The target is a transthyretin-like family protein from Spiruromorpha.

Target sequence: MHIIKLTQQFPERRYLNMKDWCIAWGQLKMLTLKVTGFTLLLVTFAYCKMQTMTVRGQVACSDKSAINVHIELRDPDDSLSATHSDRNGRFEVSGQEDEIGSIEPYLRITHSCNDGVIDPKCRIMDDYQIPKEYINDIYNMGIVSLNIAQEGREKKCI

Starting binder: QRLSKEERNQLAQNFLKQGAKKVSVNKYPDGKLKGSYTLFVQKRGDKYVVAIFKEKGEDDYEPLVGNLEAKSEKDIYKKAYEKIKKYEAKQ

Folding the sequences together gives this model.
Amino acid sequence: MHIIKLTQQFPERRYLNMKDWCIAWGQLKMLTLKVTGFTLLLVTFAYCKMQTMTVRGQVACSDKSAINVHIELRDPDDSLSATHSDRNGRFEVSGQEDEIGSIEPYLRITHSCNDGVIDPKCRIMDDYQIPKEYINDIYNMGIVSLNIAQEGREKKCI
Amino acid sequence: QRLSKEERNQLAQNFLKQGAKKVSVNKYPDGKLKGSYTLFVQKRGDKYVVAIFKEKGEDDYEPLVGNLEAKSEKDIYKKAYEKIKKYEAKQ
Repeated sequence: MHIIKLTQQFPERRYLNMKDWCIAWGQLKMLTLKVTGFTLLLVTFAYCKMQTMTVRGQVACSDKSAINVHIELRDPDDSLSATHSDRNGRFEVSGQEDEIGSIEPYLRITHSCNDGVIDPKCRIMDDYQIPKEYINDIYNMGIVSLNIAQEGREKKCI
Repeated sequence: QRLSKEERNQLAQNFLKQGAKKVSVNKYPDGKLKGSYTLFVQKRGDKYVVAIFKEKGEDDYEPLVGNLEAKSEKDIYKKAYEKIKKYEAKQ
């Protein structure tokens, strides 16, 4: 059933998905038209469309799969979703964000591959930009070398 | 879990997809190498980085361990040659 959130004198509101709806609750606009002797009230709702991002890949430290690496899908200040690489170093992470405003999705990978050797005393964060053409599509990163620092790498070793 | 031949090849190919410069090396400045190597050189911010692969056959690459970076392209090649030299000395 289409969900009706507001009682209207006009066509019912429809929701695309209860969990993923971007609705015009805060953007309800009231249009009043005056036609000779009559007032016609129009209620408009602005819809937004959820944008889905899916990233697949495999992470390696030198010639070995990097297991249990933290993979986080982000938009500048927000975490959208997170996972860990499996025992073959593979991961898939998906997230959703509404299309209101600018989106700049990226993948944050937190790992211990220090100079091509797993060092549990080190926590290293690399950020990988997601090309915008893969919004609402699948970005396959292939196999990613954790040996190679991305610009802005953060590293803390004890 | 060591990467398969196919996975190592994909690892190498991903550097090309990221815009790395591919350089084949079978000599260092004052001698010759025992093997053949492929370098993938990129500029990352204000630094150069290189990934070094030993060529083991057609589409068969073995990555050398370690991360190399330098402030200039000349220095990154110099570091890469020294890394390869050390690798061959252990063979």

All structures and outcomes here are computed, by predicting each complex and scoring its interface, and none has been confirmed by experiment.

What happens with Arg2Thr + Glu7Asp? The binder's Arg2 forms a salt bridge with target Asp63, while Glu7, in its first helix, pairs with target Arg90, hydrogen-bonds to Gln58 and rests against Ile143. The mutant is inferior by the score, so the starting design stays. It cannot be placed confidently on the target, but removing one charge and shortening the other's reach may undermine both salt bridges.

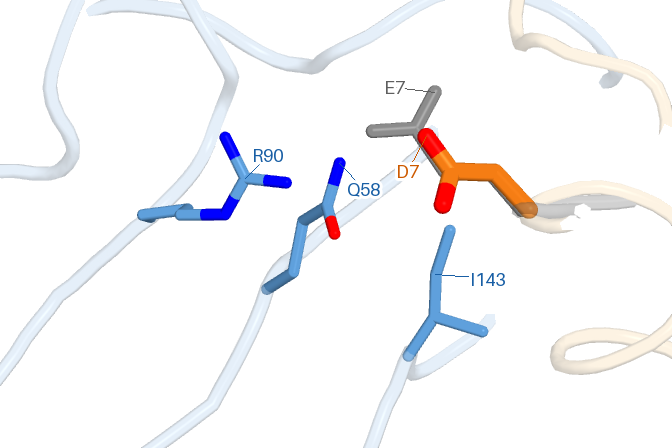
Glu7Asp, overlaid on the earlier pose, with the old side chain gray, the new one orange and target Gln58, Arg90 and Ile143 blue. Only one of the repeated predictions is pictured each time, with dashes for its possible hydrogen bonds; a bond that most other predictions lack is treated as absent in the text.

How does Gln42Phe + Val49Pro fare? In the binder's second and third strands, Gln42 has no stable contact and Val49 lies against target Ile148. Predicted affinity increases, making this the best design so far. Both new residues meet Ile148, and the backbone of binder Gly66 gains a hydrogen bond to target Ser62. Covering the isoleucine with two nonpolar rings probably helps, though neither mutation is tested alone.

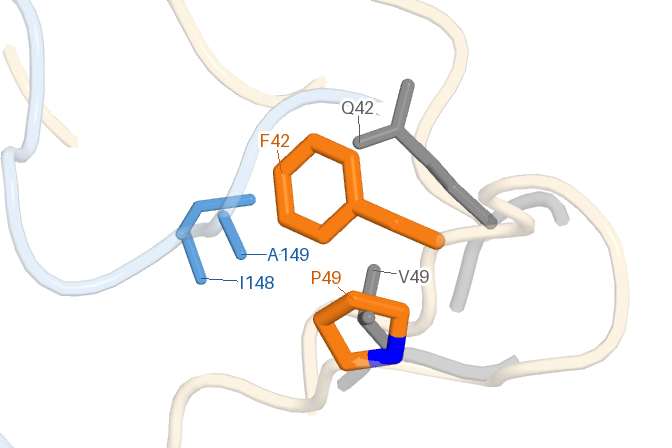
Val49Pro and Gln42Phe beside target Ile148 and Ala149.

What should we expect from Leu11Asn + Phe15Thr + Phe42Val? On the binder's first helix, Leu11 touches target Ile143 and Ser145, and Phe15 touches Ser145 and Ile148, sharing the latter with binder Phe42. The modelled interaction gets much weaker, and the mutant is dropped. Asn11 keeps only Ile143, Thr15 and Val42 hardly reach the target, and binder Pro49 loses Ile148. Smaller or more polar side chains seem to leave this hydrophobic patch poorly covered.

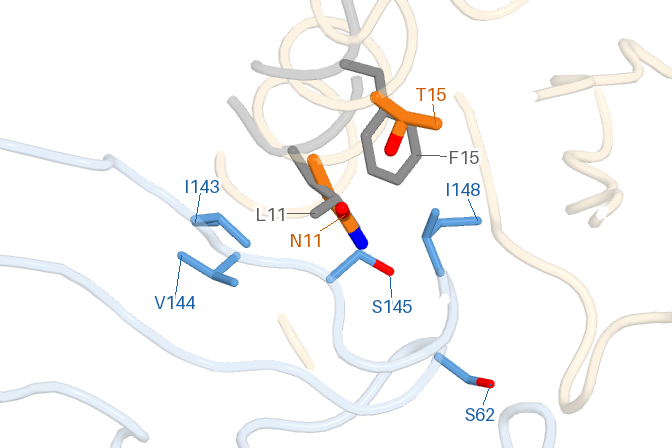
Leu11Asn and Phe15Thr facing target Ile143, Ser145 and Ile148.

Which way does Arg44Gln + Asn67Met go? The binder's Arg44 only grazes target residues 149 to 151, while its loop residue Asn67 hydrogen-bonds to target Asp115, Gly116 and Asn147. Predicted affinity decreases, and neither mutation is kept. Gln44 bonds to the backbone of target Ala149 and Met67 lies against Asn147 and Ile148, but binder Pro49 loses Ile148. The new contacts may not repay that loss and the missing hydrogen bonds at position 67.

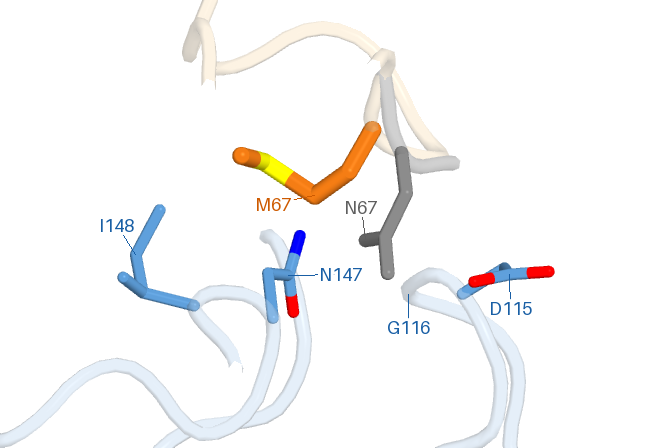
Asn67Met among target Asp115, Gly116, Asn147 and Ile148.

What if one side chain grows and another shrinks, as in Gln10Trp + Phe42Val? The binder's helical Gln10 sits against target Ile143, and its Phe42 against Ile148. This mutant is far inferior by the score and is set aside. Trp10 covers target Gly142 and Ile143, but Val42 has no lasting contact, and binder Asn14 loses its hydrogen bonds to the target backbone. Phe42Val has now featured in two large declines, although the bulky tryptophan could also be displacing the helix.

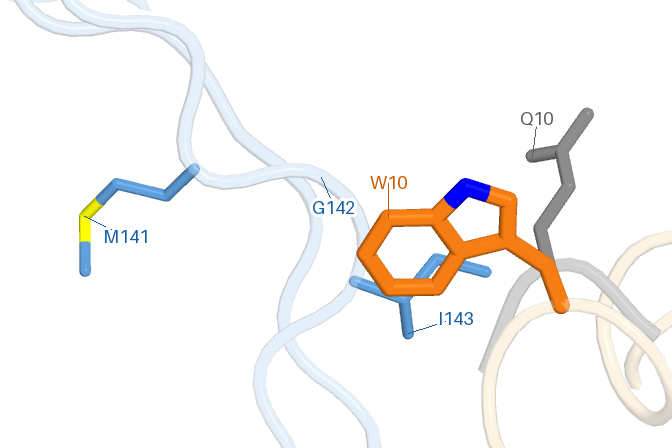
Gln10Trp next to target Met141, Gly142 and Ile143.

Where does Gln1Asn + Phe15Gln + Asn67Thr lead? The binder's Gln1 pairs backbone to backbone with target Ser65, its Phe15 meets Ser145 and Ile148, and its Asn67 bonds to Asp115, Gly116 and Asn147. The modelled interaction gets stronger, and all three mutations are carried forward. Asn1 keeps Ser65 and adds a bond to the backbone of target Arg87, Gln15 makes only glancing contact, and Thr67 rests on Asp115 and Asn147 without hydrogen bonds. With so much given up, the contacts do not readily explain the gain.

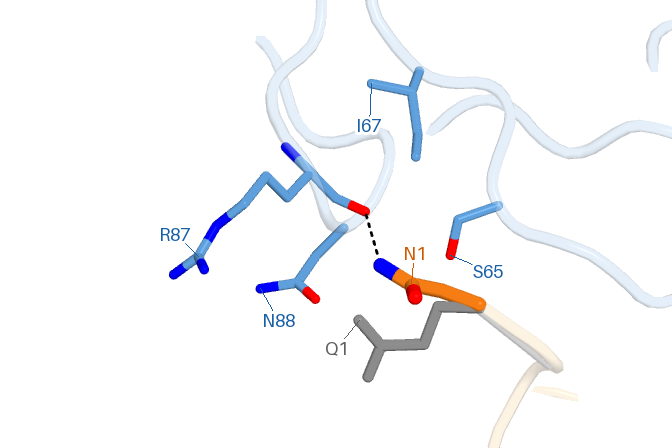
Gln1Asn near target Ser65, Ile67 and Arg87.

What comes of Pro49Met + Thr67Leu? The binder's proline touches target Ile148, and its threonine touches Asp115 and Asn147. By the score the mutant is inferior, so Pro49 and Thr67 remain. Met49 meets target Ala149 instead of Ile148. Leu67 keeps both partners and adds a backbone bond to Asp115, but neighbouring Gly66 loses its bond to target Asn147. Those losses plausibly outweigh the contacts gained here and elsewhere.

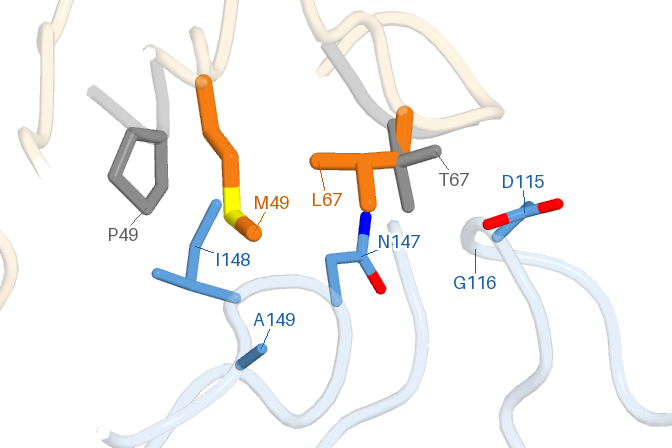
Thr67Leu and Pro49Met with target Asp115, Asn147, Ile148 and Ala149.

How about Arg44Lys + Ser72Asp? In the best design so far, Arg44 hydrogen-bonds to target Gln150, while the binder's loop residue Ser72 has no regular partner. The mutant is superior by the score and becomes the best design so far. Lys44 makes the same bond, and Asp72 finds no partner either. The contacts leave this result unexplained.

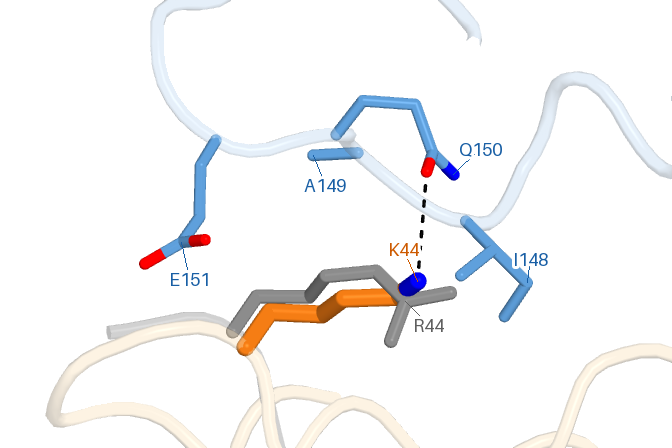
Arg44Lys alongside target Ala149, Gln150 and Glu151.

What does Leu11Val + Lys17His + Gly66Leu do? The binder's Leu11 lies on target Ile143 and Ser145, its Lys17 brushes Asn140, and its loop residue Gly66 bonds through the backbone to Ser62 and Asn147. Predicted affinity decreases sharply, and nothing is retained. Val11 reaches only Ile143, His17 and Leu66 make no stable contact, and binder Phe42 comes off target Ile148. The loop may need glycine's small size to approach the target, though the shorter side chain at 11 could also be responsible.

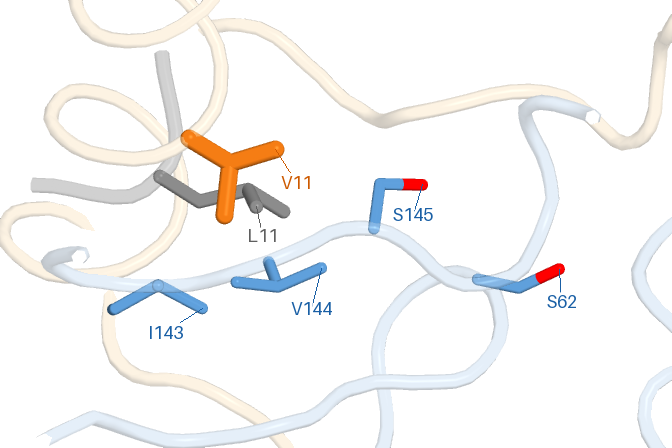
Leu11Val opposite target Ser62, Ile143 and Ser145.

And what of Gln13Asn + Lys44Gln + Lys74Asp? Of these binder residues, only Lys44 engages the target, by a hydrogen bond to Gln150; the other two sit in helices. The modelled interaction gets far weaker, so the mutant is discarded. Gln44 touches Gln150 and bonds to the backbone of target Ala149, while binder Val65 and Gly66 lose target Ser62. Removing two positive charges and adding a negative one might matter against a site bearing several acids, but the contacts alone hardly explain so large a fall.

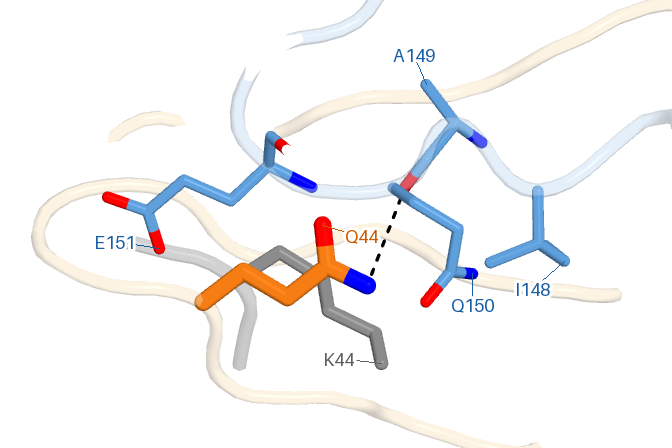
Lys44Gln beside target Ala149, Gln150 and Glu151.

How does the design respond to Leu11Val + Pro63Ile + Gly66Gln? Its Leu11 spans target Ile143 and Ser145, Pro63 in its fourth strand touches Asp63, and its Gly66 bonds to Ser62 and Asn147. The result is far inferior by the score and is not kept. Val11 loses Ser145, Ile63 and Gln66 merely skim the target, and binder Phe42 again leaves target Ile148. This echoes the earlier Leu11Val mutant, but both also replace Gly66, so the two effects cannot be separated.

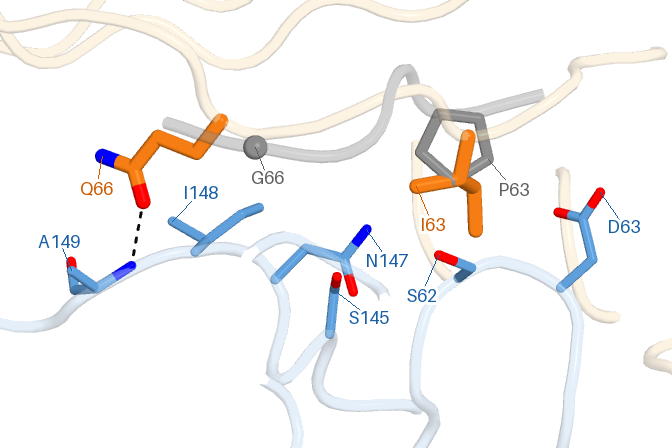
Gly66Gln and Pro63Ile near target Ser62, Asp63 and Asn147, with the old binder overlaid on the new pose.

What follows from Asn14Leu + Gln18Met + Pro63Tyr? On the binder's first helix, Asn14 hydrogen-bonds to the backbone of target Met141 and Ile143, and Gln18 grazes Tyr139 and Met141; binder Pro63 rests on target Asp63. There is a large decrease in predicted affinity, and the mutant is rejected. Its placement is too uncertain to read contacts from. Leucine's side chain cannot make asparagine's hydrogen bonds, a likely cost, though the large tyrosine may also interfere.

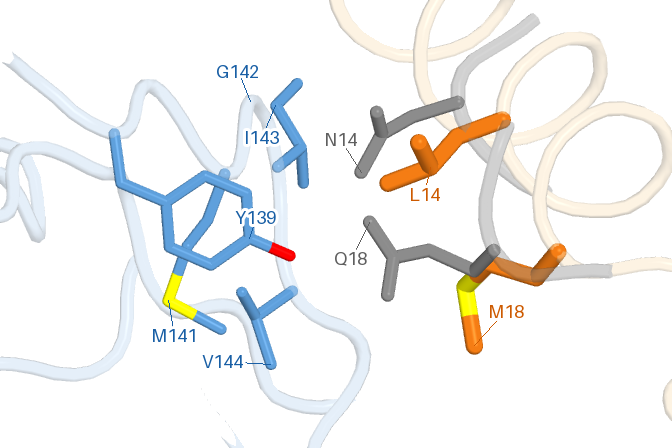
Asn14Leu and Gln18Met with target Tyr139, Met141 and Ile143.

What is the effect of Asn1Asp + Lys44Ile? The binder's Asn1 pairs with the backbone of target Ser65, and its Lys44 bonds to Gln150. Predicted affinity is essentially unchanged, and the best design so far stands. Asp1 preserves the backbone pairing, which needs no particular side chain, and Ile44 lies against target Gln150 and Glu151. Both positions appear fairly tolerant, unless opposing effects cancel, so a positive charge at 44 seems dispensable.

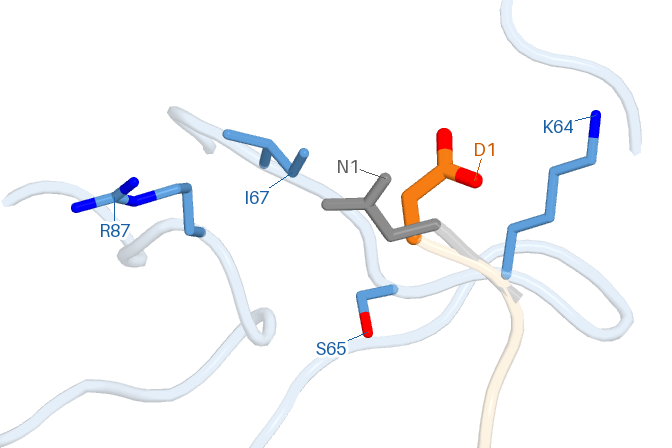
Asn1Asp near target Lys64, Ser65 and Arg87.

How do two adjacent loop mutations, Gly66Thr + Thr67Tyr, play out? The binder's Gly66 bonds to target Ser62 and Asn147, and its Thr67 touches Asp115 and Asn147. The modelled interaction gets much weaker, so the loop stays as it was. Thr66 still bonds to both partners and Tyr67 keeps its contacts, but binder Val65 loses target Ser62 and binder Lys44 loses Gln150. The added bulk perhaps shifts how the whole binder sits, even though local contacts survive.

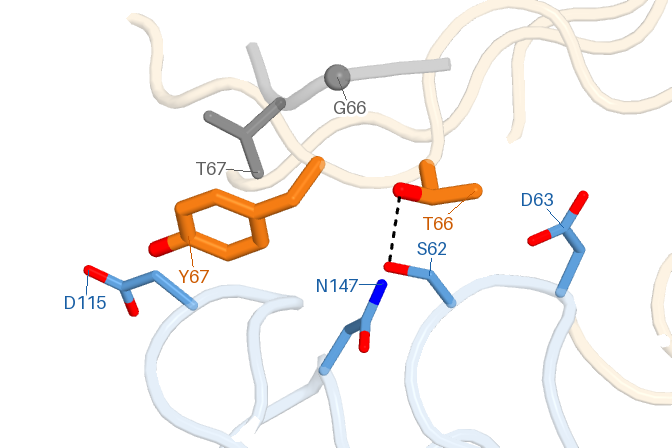
Gly66Thr and Thr67Tyr with target Ser62, Asp115 and Asn147, the old binder superimposed on the new pose.

What would you expect of Arg2Lys + Leu3Val + Phe42Arg? The binder's Arg2 pairs with target Asp63, its Leu3 nestles among Ala60, Asp63, Lys64 and Ser65, and its Phe42 covers Ile148. Far inferior by the score, this mutant goes no further. Lys2 keeps the salt bridge, but Val3 loses Ala60 and Ser65, and Arg42 scarcely reaches Ile148. Poorer packing at two separate sites is the likely cause, since valine is shorter than leucine and a charged group suits isoleucine badly.

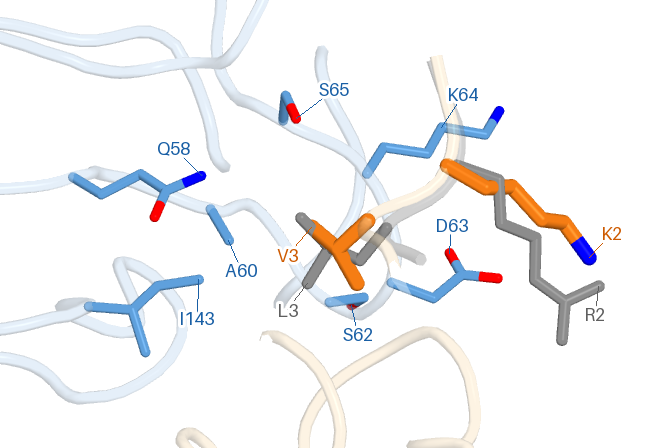
Leu3Val and Arg2Lys beside target Ala60, Asp63, Lys64 and Ser65.

Where does Glu7Trp + Gln18Met take the first helix? Its Glu7 engages target Gln58, Arg90 and Ile143, while its Gln18 lightly touches Tyr139 and Met141. Predicted affinity decreases, and both mutations are left behind. Trp7 retains only Ile143, Met18 meets target Tyr128, and binder Leu3 loses target Ala60. Extra nonpolar surface apparently does not replace the glutamate's salt bridge and hydrogen bond.

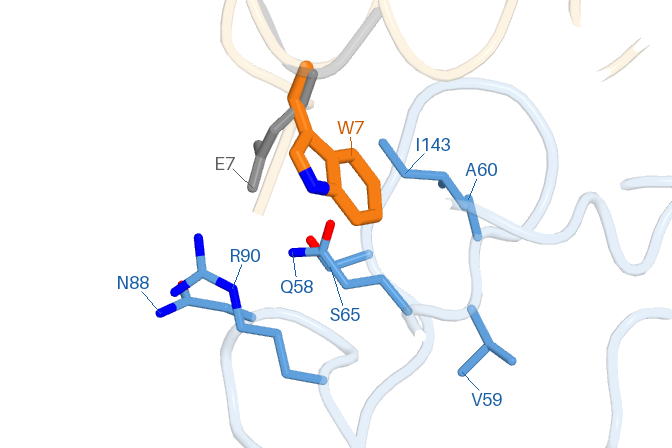
Glu7Trp facing target Gln58, Arg90 and Ile143.

The best design overall carries Gln1Asn + Phe15Gln + Gln42Phe + Arg44Lys + Val49Pro + Asn67Thr + Ser72Asp. It is far superior to the start by the score, and its interface is predicted with confidence.

Final binder: NRLSKEERNQLAQNQLKQGAKKVSVNKYPDGKLKGSYTLFVFKKGDKYPVAIFKEKGEDDYEPLVGTLEAKDEKDIYKKAYEKIKKYEAKQ

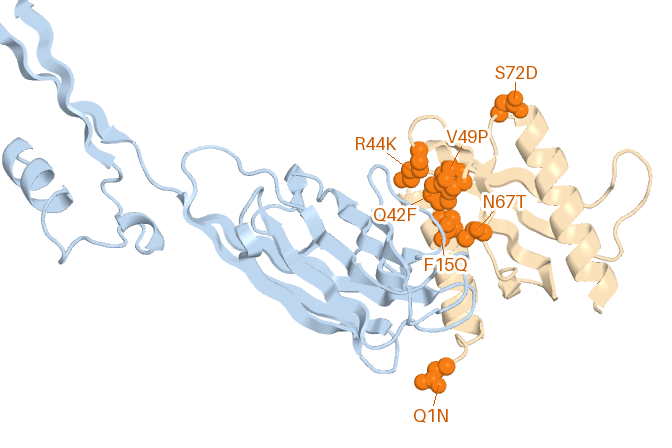
The final complex, with the target pale blue, the binder pale orange and side chains that differ from the start as orange spheres.

So what does this target want from a binder? Every mutant combines mutations, so the lessons for single positions are inferences. The predictions favor well-fitted nonpolar side chains at three places: binder Leu3 against target Ala60 and the loop after it, binder Leu11 over target Ile143 and Ser145, and binder Phe42 and Pro49 around target Ile148. Around these they favor polar groups with definite partners: a positive residue at binder position 2 for target Asp63, glutamate at 7 for Gln58 and Arg90, and asparagine at 14 for the backbone of Met141 and Ile143. They also favor glycine at binder position 66, its backbone close to target Ser62 and Asn147, with a compact threonine at 67.

Binder positions 1 and 44 appear to allow some variety, and position 15 need not be aromatic. The changes to avoid are those that accompany lower predicted affinity: shortening Leu3 or Leu11, giving up the ring at 42 or 49, replacing Glu7 or Asn14, adding a side chain at 66, or putting a bulky one at 67.